Side-chain replacements in a nanobody against TraR

The target was the conjugal transfer protein TraR from Pseudoalteromonas.

Target sequence: MHHQKILNDEIAQVKLHILTMLSQSAYPAHQHLIKILNSTANNEWLDCAAQKLGPEYALLINRMTKLEAAVSQIEIGQYGYCCDCEEKISAKLLEQDPAIQRCTKCAS

Starting nanobody, numbered sequentially along the chain: DVQLVESGGGLVQPGGSLRLSCAASESISSNALMAWYRQGPGEQRELVAVILGSGSADYADSVKGRFTISRDNAKNMVYLLMSNLRPEDTAVYYCNRGGLDPWGQGTQVTVSS

Backbone model:
Amino acid sequence: MHHQKILNDEIAQVKLHILTMLSQSAYPAHQHLIKILNSTANNEWLDCAAQKLGPEYALLINRMTKLEAAVSQIEIGQYGYCCDCEEKISAKLLEQDPAIQRCTKCAS
Amino acid sequence: DVQLVESGGGLVQPGGSLRLSCAASESISSNALMAWYRQGPGEQRELVAVILGSGSADYADSVKGRFTISRDNAKNMVYLLMSNLRPEDTAVYYCNRGGLDPWGQGTQVTVSS
């Protein structure tokens, strides 16, 4: 529950940042994309954005990917385990980054 | 409107370090994403690092492992610690709240021998 709330709050922050960058763009296609994204279901939002957005958004898309993966791990009871070695990730690492995917050993 | 003032840039040799600071004129919400962008000569502004309200951070691949973003909400400050600087890091660096206007003047970082 605690991690899921934090993750959902971060998802909202990143979505807002992406939409804000689009709103500041001079490209008419980006203004149209805002409408598409605002009407897109939550479970399809990231895929739609990732398909349509260029490399200047890659940092934000990558963060969204980590965040949504972490929420999915909570839903299936796998949250907090390294995606490489399946060992438990330390509470300290999860406090520093709730979307962390790898333990210290596998991250290096 | 929140005004943002960047500082800490300068001339540094390759391999050197700099710490950029961003002072906000008003309290920044602890739920607000803050970011550093940079713009090289004749280039588009690119996103370099983000820090979320929780303190979680993420980075562009070109700076990962060399740059660290941090925030001090009590002081209304955002920082970018840059280490192992390279000539390609030469740019004007901007601090910004979620891509919103207004933008500050930026602070020039020049990496040159």

All structures and outcomes described here were computed, and none came from an assay.

The first mutant carried L52Y in the binder's CDR2, where Leu52 lay against the target's Glu10, Gln13 and Arg63. The prediction was that binding went up, and the mutant became the running best. Tyr52 traded Gln13 for Val14, and the binder's Ser54 and Ser56 reached the target's loop at Pro98 and Asp97. The backbone hydrogen bond to Gln13 passed from the binder's Gly53 to Leu33, and its Asp58 lost Arg63. The larger ring may have reseated the loop.

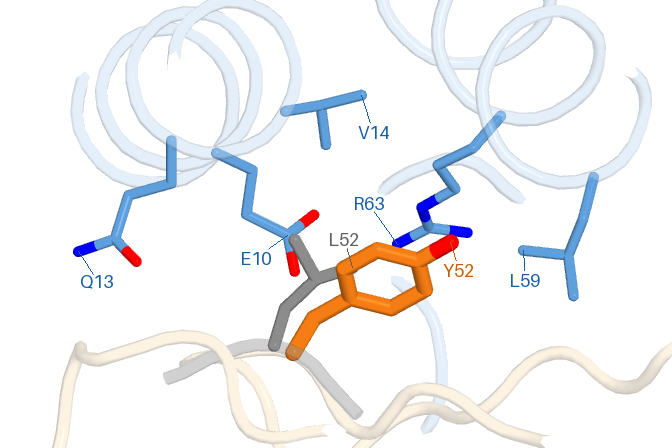
L52Y beside the target's Glu10, Gln13, Val14 and Arg63, with the old side chain gray, the new one orange and target residues blue. Here and below, any dashes link polar atoms that lie close in one sampled model; some don't hold up in repeat predictions, and the text doesn't count them.

Y59D in CDR2 came with L100A in CDR3. The binder's Tyr59 only grazed the target's Leu59, and Leu100 by then only grazed Thr20. Judged against the running best, the pair improved predicted binding, and both were kept. The new residues were just as peripheral, so the contacts did not explain the gain.

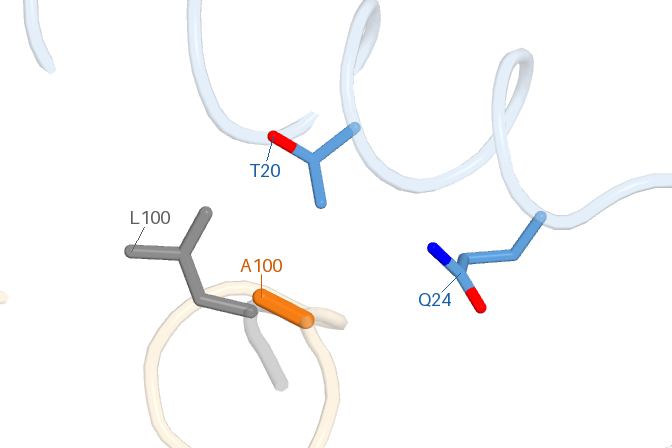
L100A near the target's Thr20 and Gln24.

Y52L restored leucine where the binder's Tyr52 touched the target's Glu10, Val14 and Arg63. The predicted outcome was a gain of affinity, and leucine was carried forward. Position 52 returned to Gln13, the binder's Gly53 and Ser56 hydrogen-bonded to Gln13 and Glu10, and Asp58 regained its salt bridge to Arg63, though some packing was lost elsewhere. Since tyrosine and leucine had each won once, the preference may have depended on the replacements made in between.

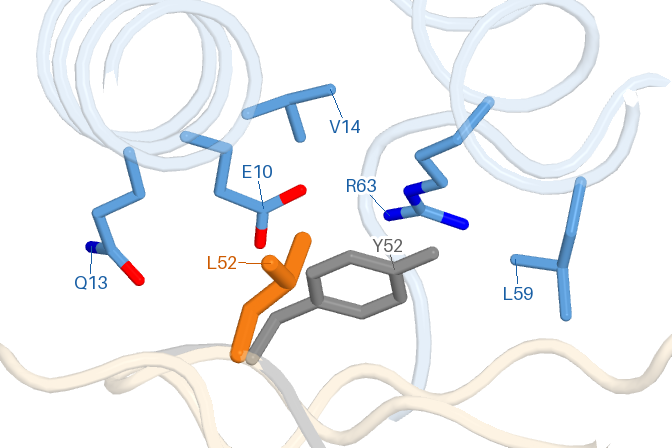
Y52L among the target's Glu10, Gln13, Val14 and Arg63.

D59S replaced a binder aspartate that only brushed the target's Leu59. Modelled binding was about flat against the running best, so Asp59 stayed. Serine made no closer contact, and the binder's Lys64 came near the target's like-charged Lys66. The acid at 59 appeared dispensable.

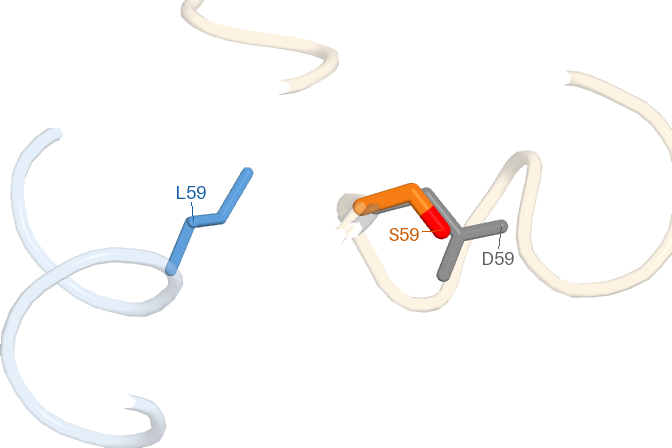
D59S near the target's Leu59.

A32V enlarged a CDR1 residue in slight contact with the target's Gln13. The replacement was predicted to be favorable and was kept. Val32 remained marginal, but the binder's Tyr37 now met the target's Met21, and the backbones of Gly99 and Asp101 hydrogen-bonded to the target's His17 and Gln24, while Ala100 left Gln24. Valine probably acted indirectly, perhaps by shifting CDR3.

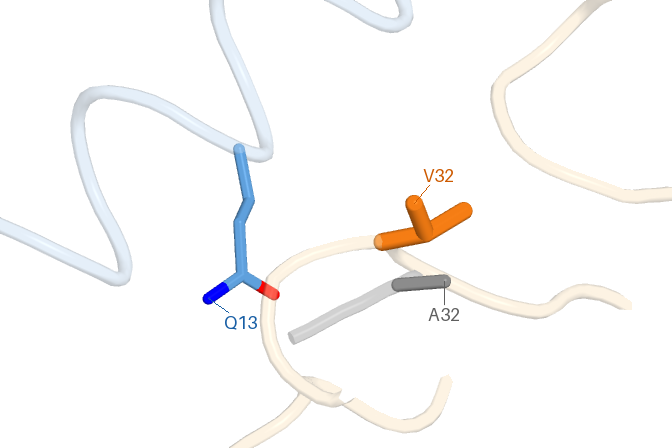
A32V near the target's Gln13.

S56R replaced a CDR2 serine that hydrogen-bonded to the target's Glu10. Predicted binding went sharply down, and Ser56 stayed. The mutant could not be placed reliably on the target. Arginine might seem a natural partner for glutamate, but it was probably too large here, and the target's Arg63 and Lys66 may have repelled it.

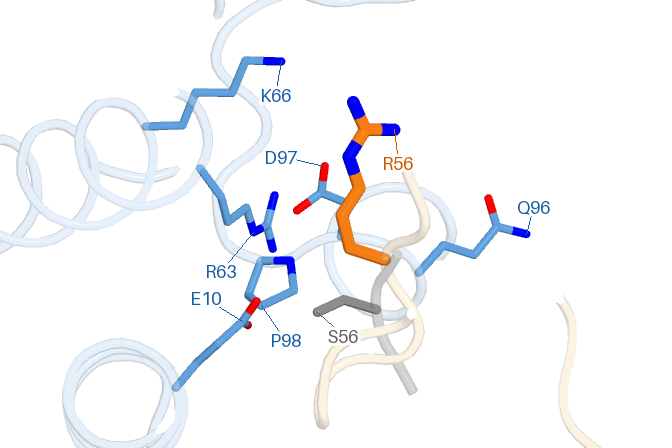
S56R with the target's Glu10, Arg63, Lys66 and Gln96 to Pro98.

L52M and S54T came together in CDR2. Leu52 rested on the target's Glu10 and Gln13, and Ser54 hydrogen-bonded to Glu10. Against the running best, the pair conferred no real change in computed binding and was set aside. Met52 touched Glu10, Val14 and Arg63, while Thr54 kept the hydrogen bond and reached the target's Ile6. Preserving a nonpolar side chain and a hydroxyl seemed sufficient.

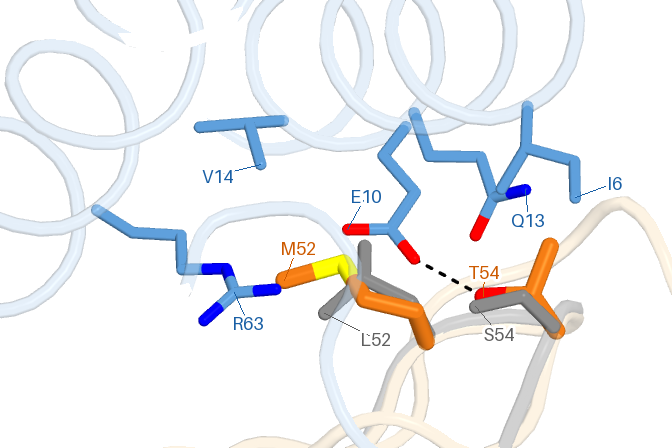
L52M and S54T with the target's Ile6, Glu10, Gln13, Val14 and Arg63.

L33R replaced the CDR1 leucine seated against the target's Gln13, Val14 and His17. The predicted outcome was a large loss of affinity, and Leu33 was retained. No dependable binding arrangement emerged. A long, charged side chain probably could not fit this helical surface or make up for the lost nonpolar packing.

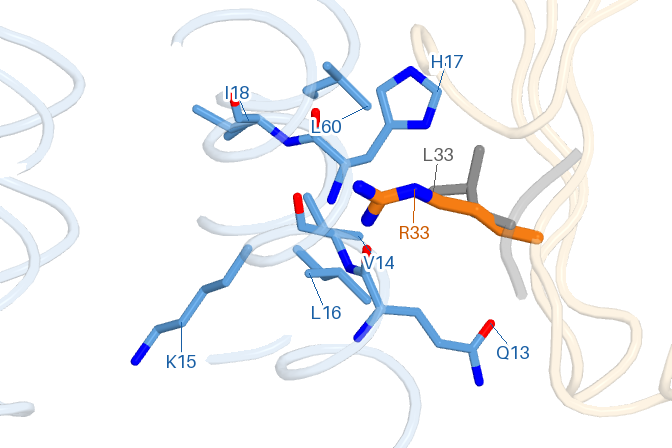
L33R laid onto the earlier design's pose, beside the target's Gln13, Val14 and His17.

L52N put an amide where the binder's Leu52 lay against the target's Glu10 and Gln13. Modelled binding was far below the running best, and the mutant was dropped. Its position on the target was uncertain. Asparagine is close to leucine in size, and leucine, tyrosine and methionine had all been accommodated, so the site probably needed hydrophobic surface.

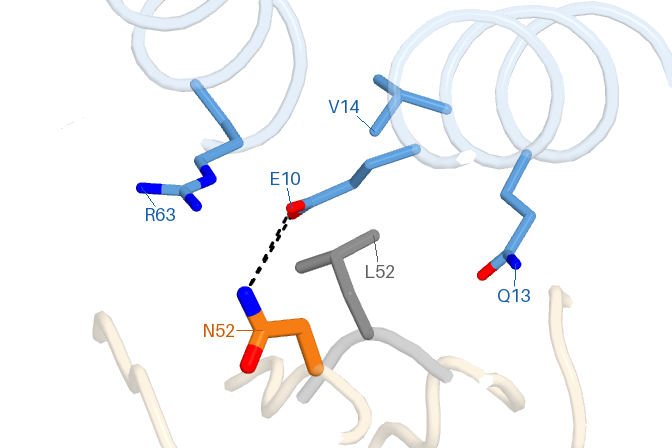
L52N with the target's Glu10, Gln13, Val14 and Arg63.

S56N again replaced the binder serine hydrogen-bonded to the target's Glu10. It was predicted to be strongly unfavorable and was not kept. Asn56 preserved the hydrogen bond and also packed against Glu10, so the contacts did not account for the loss. Taken with S56R, the result suggested little room for anything larger than serine.

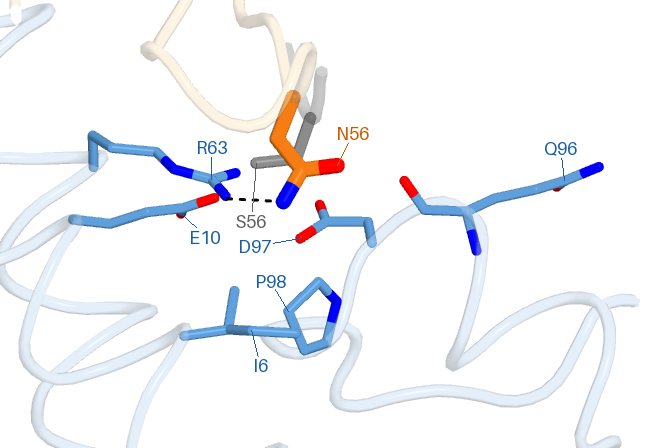
S56N near the target's Glu10, Arg63 and Gln96 to Pro98.

G53R and S54D altered neighbors in CDR2. The Gly53 backbone hydrogen-bonded to the target's Gln13, and Ser54 to its Glu10. Predicted binding fell steeply, and neither replacement was kept. The model gave no trustworthy complex. Aspartate could have repelled Glu10, and arginine could have strained a turn suited to glycine, but their effects could not be separated.

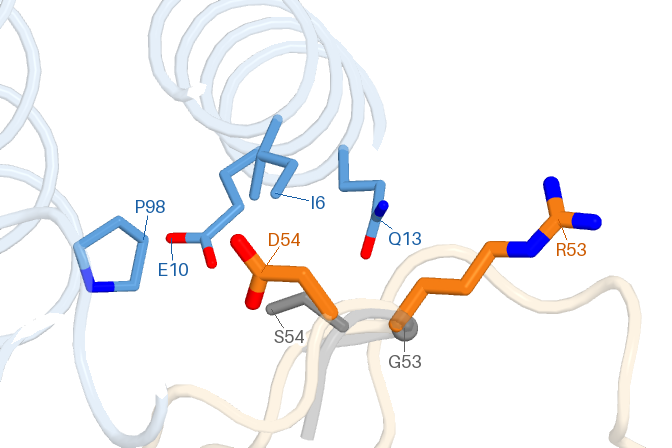
G53R and S54D laid onto the earlier design's pose, with the target's Ile6, Glu10, Gln13 and Pro98.

A35S in CDR1 came with V50I in CDR2. Ala35 skimmed the target's His17, and Val50 sat on the target's Leu59. Judged against the running best, the pair improved computed binding, and both were carried forward. Ser35 stayed marginal, while Ile50 extended to Arg63 and the binder's Asp58 gained contact with Leu59. Fuller packing on this helix was a plausible reason, although neither replacement was tested alone.

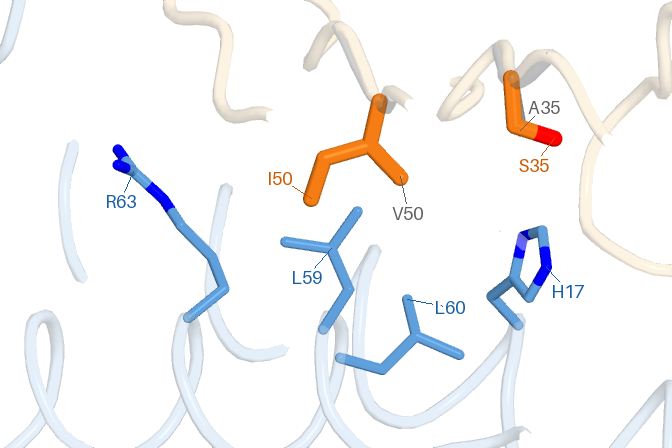
V50I and A35S with the target's His17, Leu59, Leu60 and Arg63.

D58Y was paired with D59G in CDR2. Asp58 lay against the target's Leu59 and Arg63 and formed salt bridges with Arg63 and Lys66, whereas Asp59 hardly met Leu59. The predicted outcome was a large loss of affinity, and both aspartates stayed. Tyr58 packed against Leu59, Asn62 and Arg63 but could not replace the charge pairing, and Gly59 remained peripheral. The lost salt bridges were the likely cause, though glycine may also have loosened the backbone.

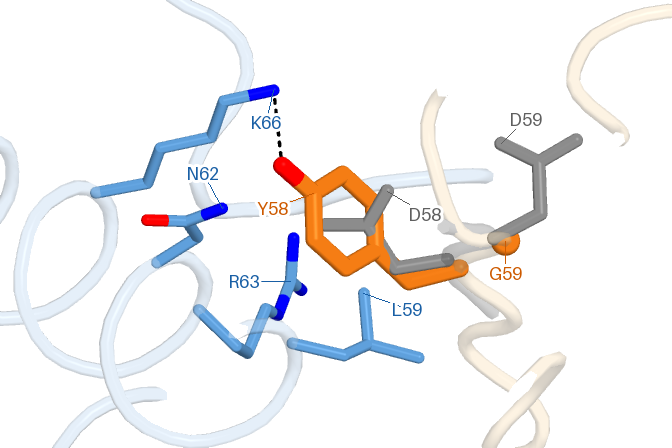
D58Y and D59G with the target's Leu59, Asn62, Arg63 and Lys66.

D59Y restored the binder's original tyrosine where Asp59 grazed the target's Leu59. Modelled binding was roughly level with the running best, which stood. Tyrosine also made little contact. This tolerance suggested that the earlier paired gain owed more to L100A than to Y59D, although the background had since changed.

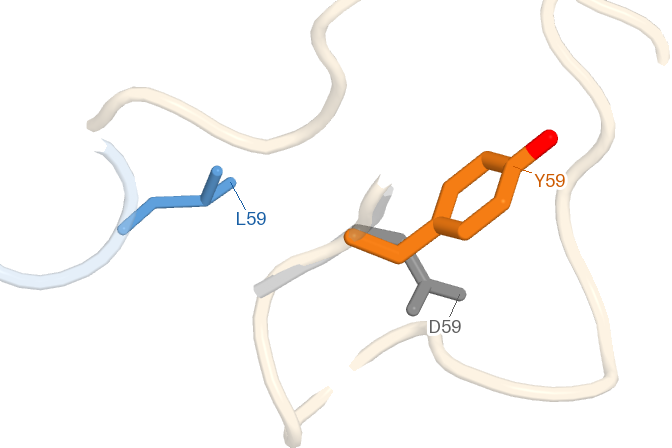
D59Y near the target's Leu59.

V32I lengthened the CDR1 valine at the edge of the target's Gln13. It had no appreciable predicted effect, and Val32 stayed. Isoleucine was equally marginal, so either branched side chain seemed able to play the same indirect role.

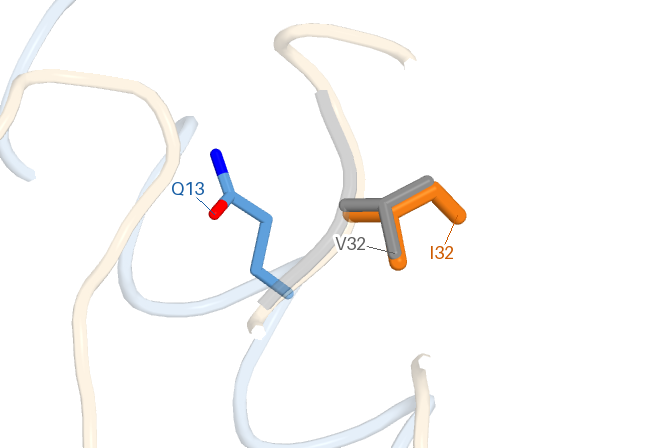
V32I near the target's Gln13.

L33P was combined with I50L. The binder's Leu33 covered the target's Gln13, Val14 and His17, and Ile50 covered Leu59 and Arg63. Predicted binding went down, and the pair was dropped. Pro33 reached only Gln13 and Leu50 only Leu59. The binder's Leu52 shifted from Gln13 to Val14, Asp58 lost packing on Arg63, and Asp101 left Gln24. Thinner packing probably explained the loss, to which either replacement could have contributed.

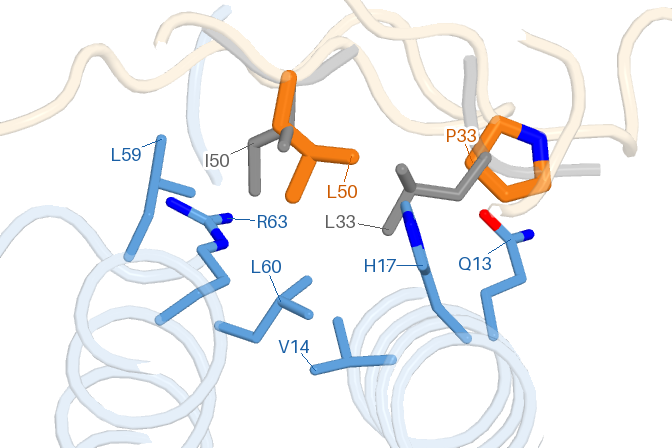
I50L and L33P with the target's Gln13, Val14, His17, Leu59 and Arg63.

S56N was tried with G99T in CDR3. Ser56 hydrogen-bonded to the target's Glu10, and the Gly99 backbone to its His17. Against the running best, the pair greatly diminished computed binding and was not kept. Asn56 held its hydrogen bond and packed against Glu10 and Asp97. Thr99 lost the bond to His17 and only grazed Thr20 and Gln24, while the binder's Asp58 and Asp101 lost packing on Arg63 and Gln24. S56N alone had already been costly, so the share due to G99T was unclear.

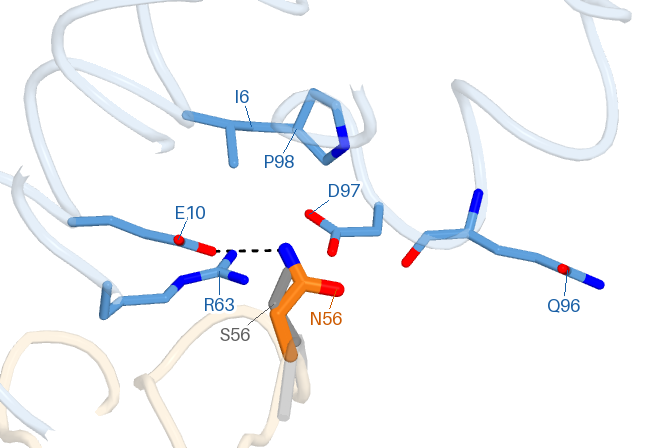
S56N near the target's Glu10, Arg63 and Gln96 to Pro98.

The best design overall carried A32V, A35S, V50I, Y59D and L100A. It was predicted to bind far better than the starting nanobody, with a confidently modelled interface.

Final sequence: DVQLVESGGGLVQPGGSLRLSCAASESISSNVLMSWYRQGPGEQRELVAIILGSGSADDADSVKGRFTISRDNAKNMVYLLMSNLRPEDTAVYYCNRGGADPWGQGTQVTVSS

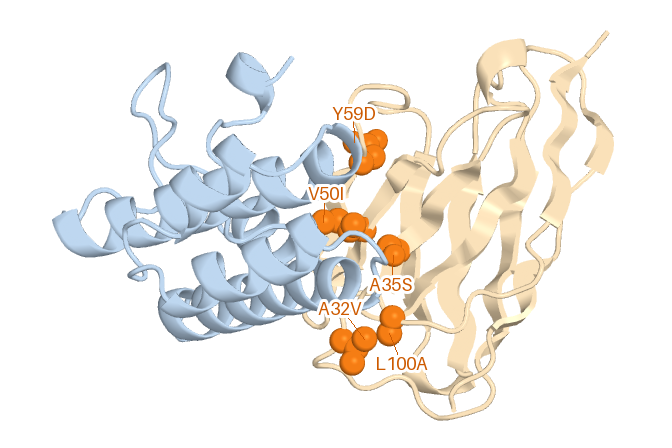
The final complex, with the target pale blue, the binder pale orange and side chains that differ from the start shown as orange spheres.

The predictions favored hydrophobic packing on the target's helices, flanked by specific polar contacts. On the binder, that meant Leu33 against Gln13, Val14 and His17, a sizeable hydrophobic residue at 52 beside Glu10, and Leu47 and Ile50 over the target's Leu59. Glu10 was best served by small hydroxyl side chains, serine at 56 and serine or possibly threonine at 54, while Asp58 complemented the target's Arg63 and Lys66. The binder's Tyr37, never varied, met His17 and Met21, and Gly53 and Gly99 supplied backbone hydrogen bonds. Away from the main contacts, the predictions favored valine or isoleucine at 32 and probably alanine at 100, and accepted aspartate, serine or tyrosine at 59.

They argued against arginine at 33, asparagine at 52, and arginine or asparagine at 56. On the weaker evidence of paired replacements, they also disfavored removing the acid at 58, placing one at 54, replacing Gly53, or thinning the packing at 33 and 50.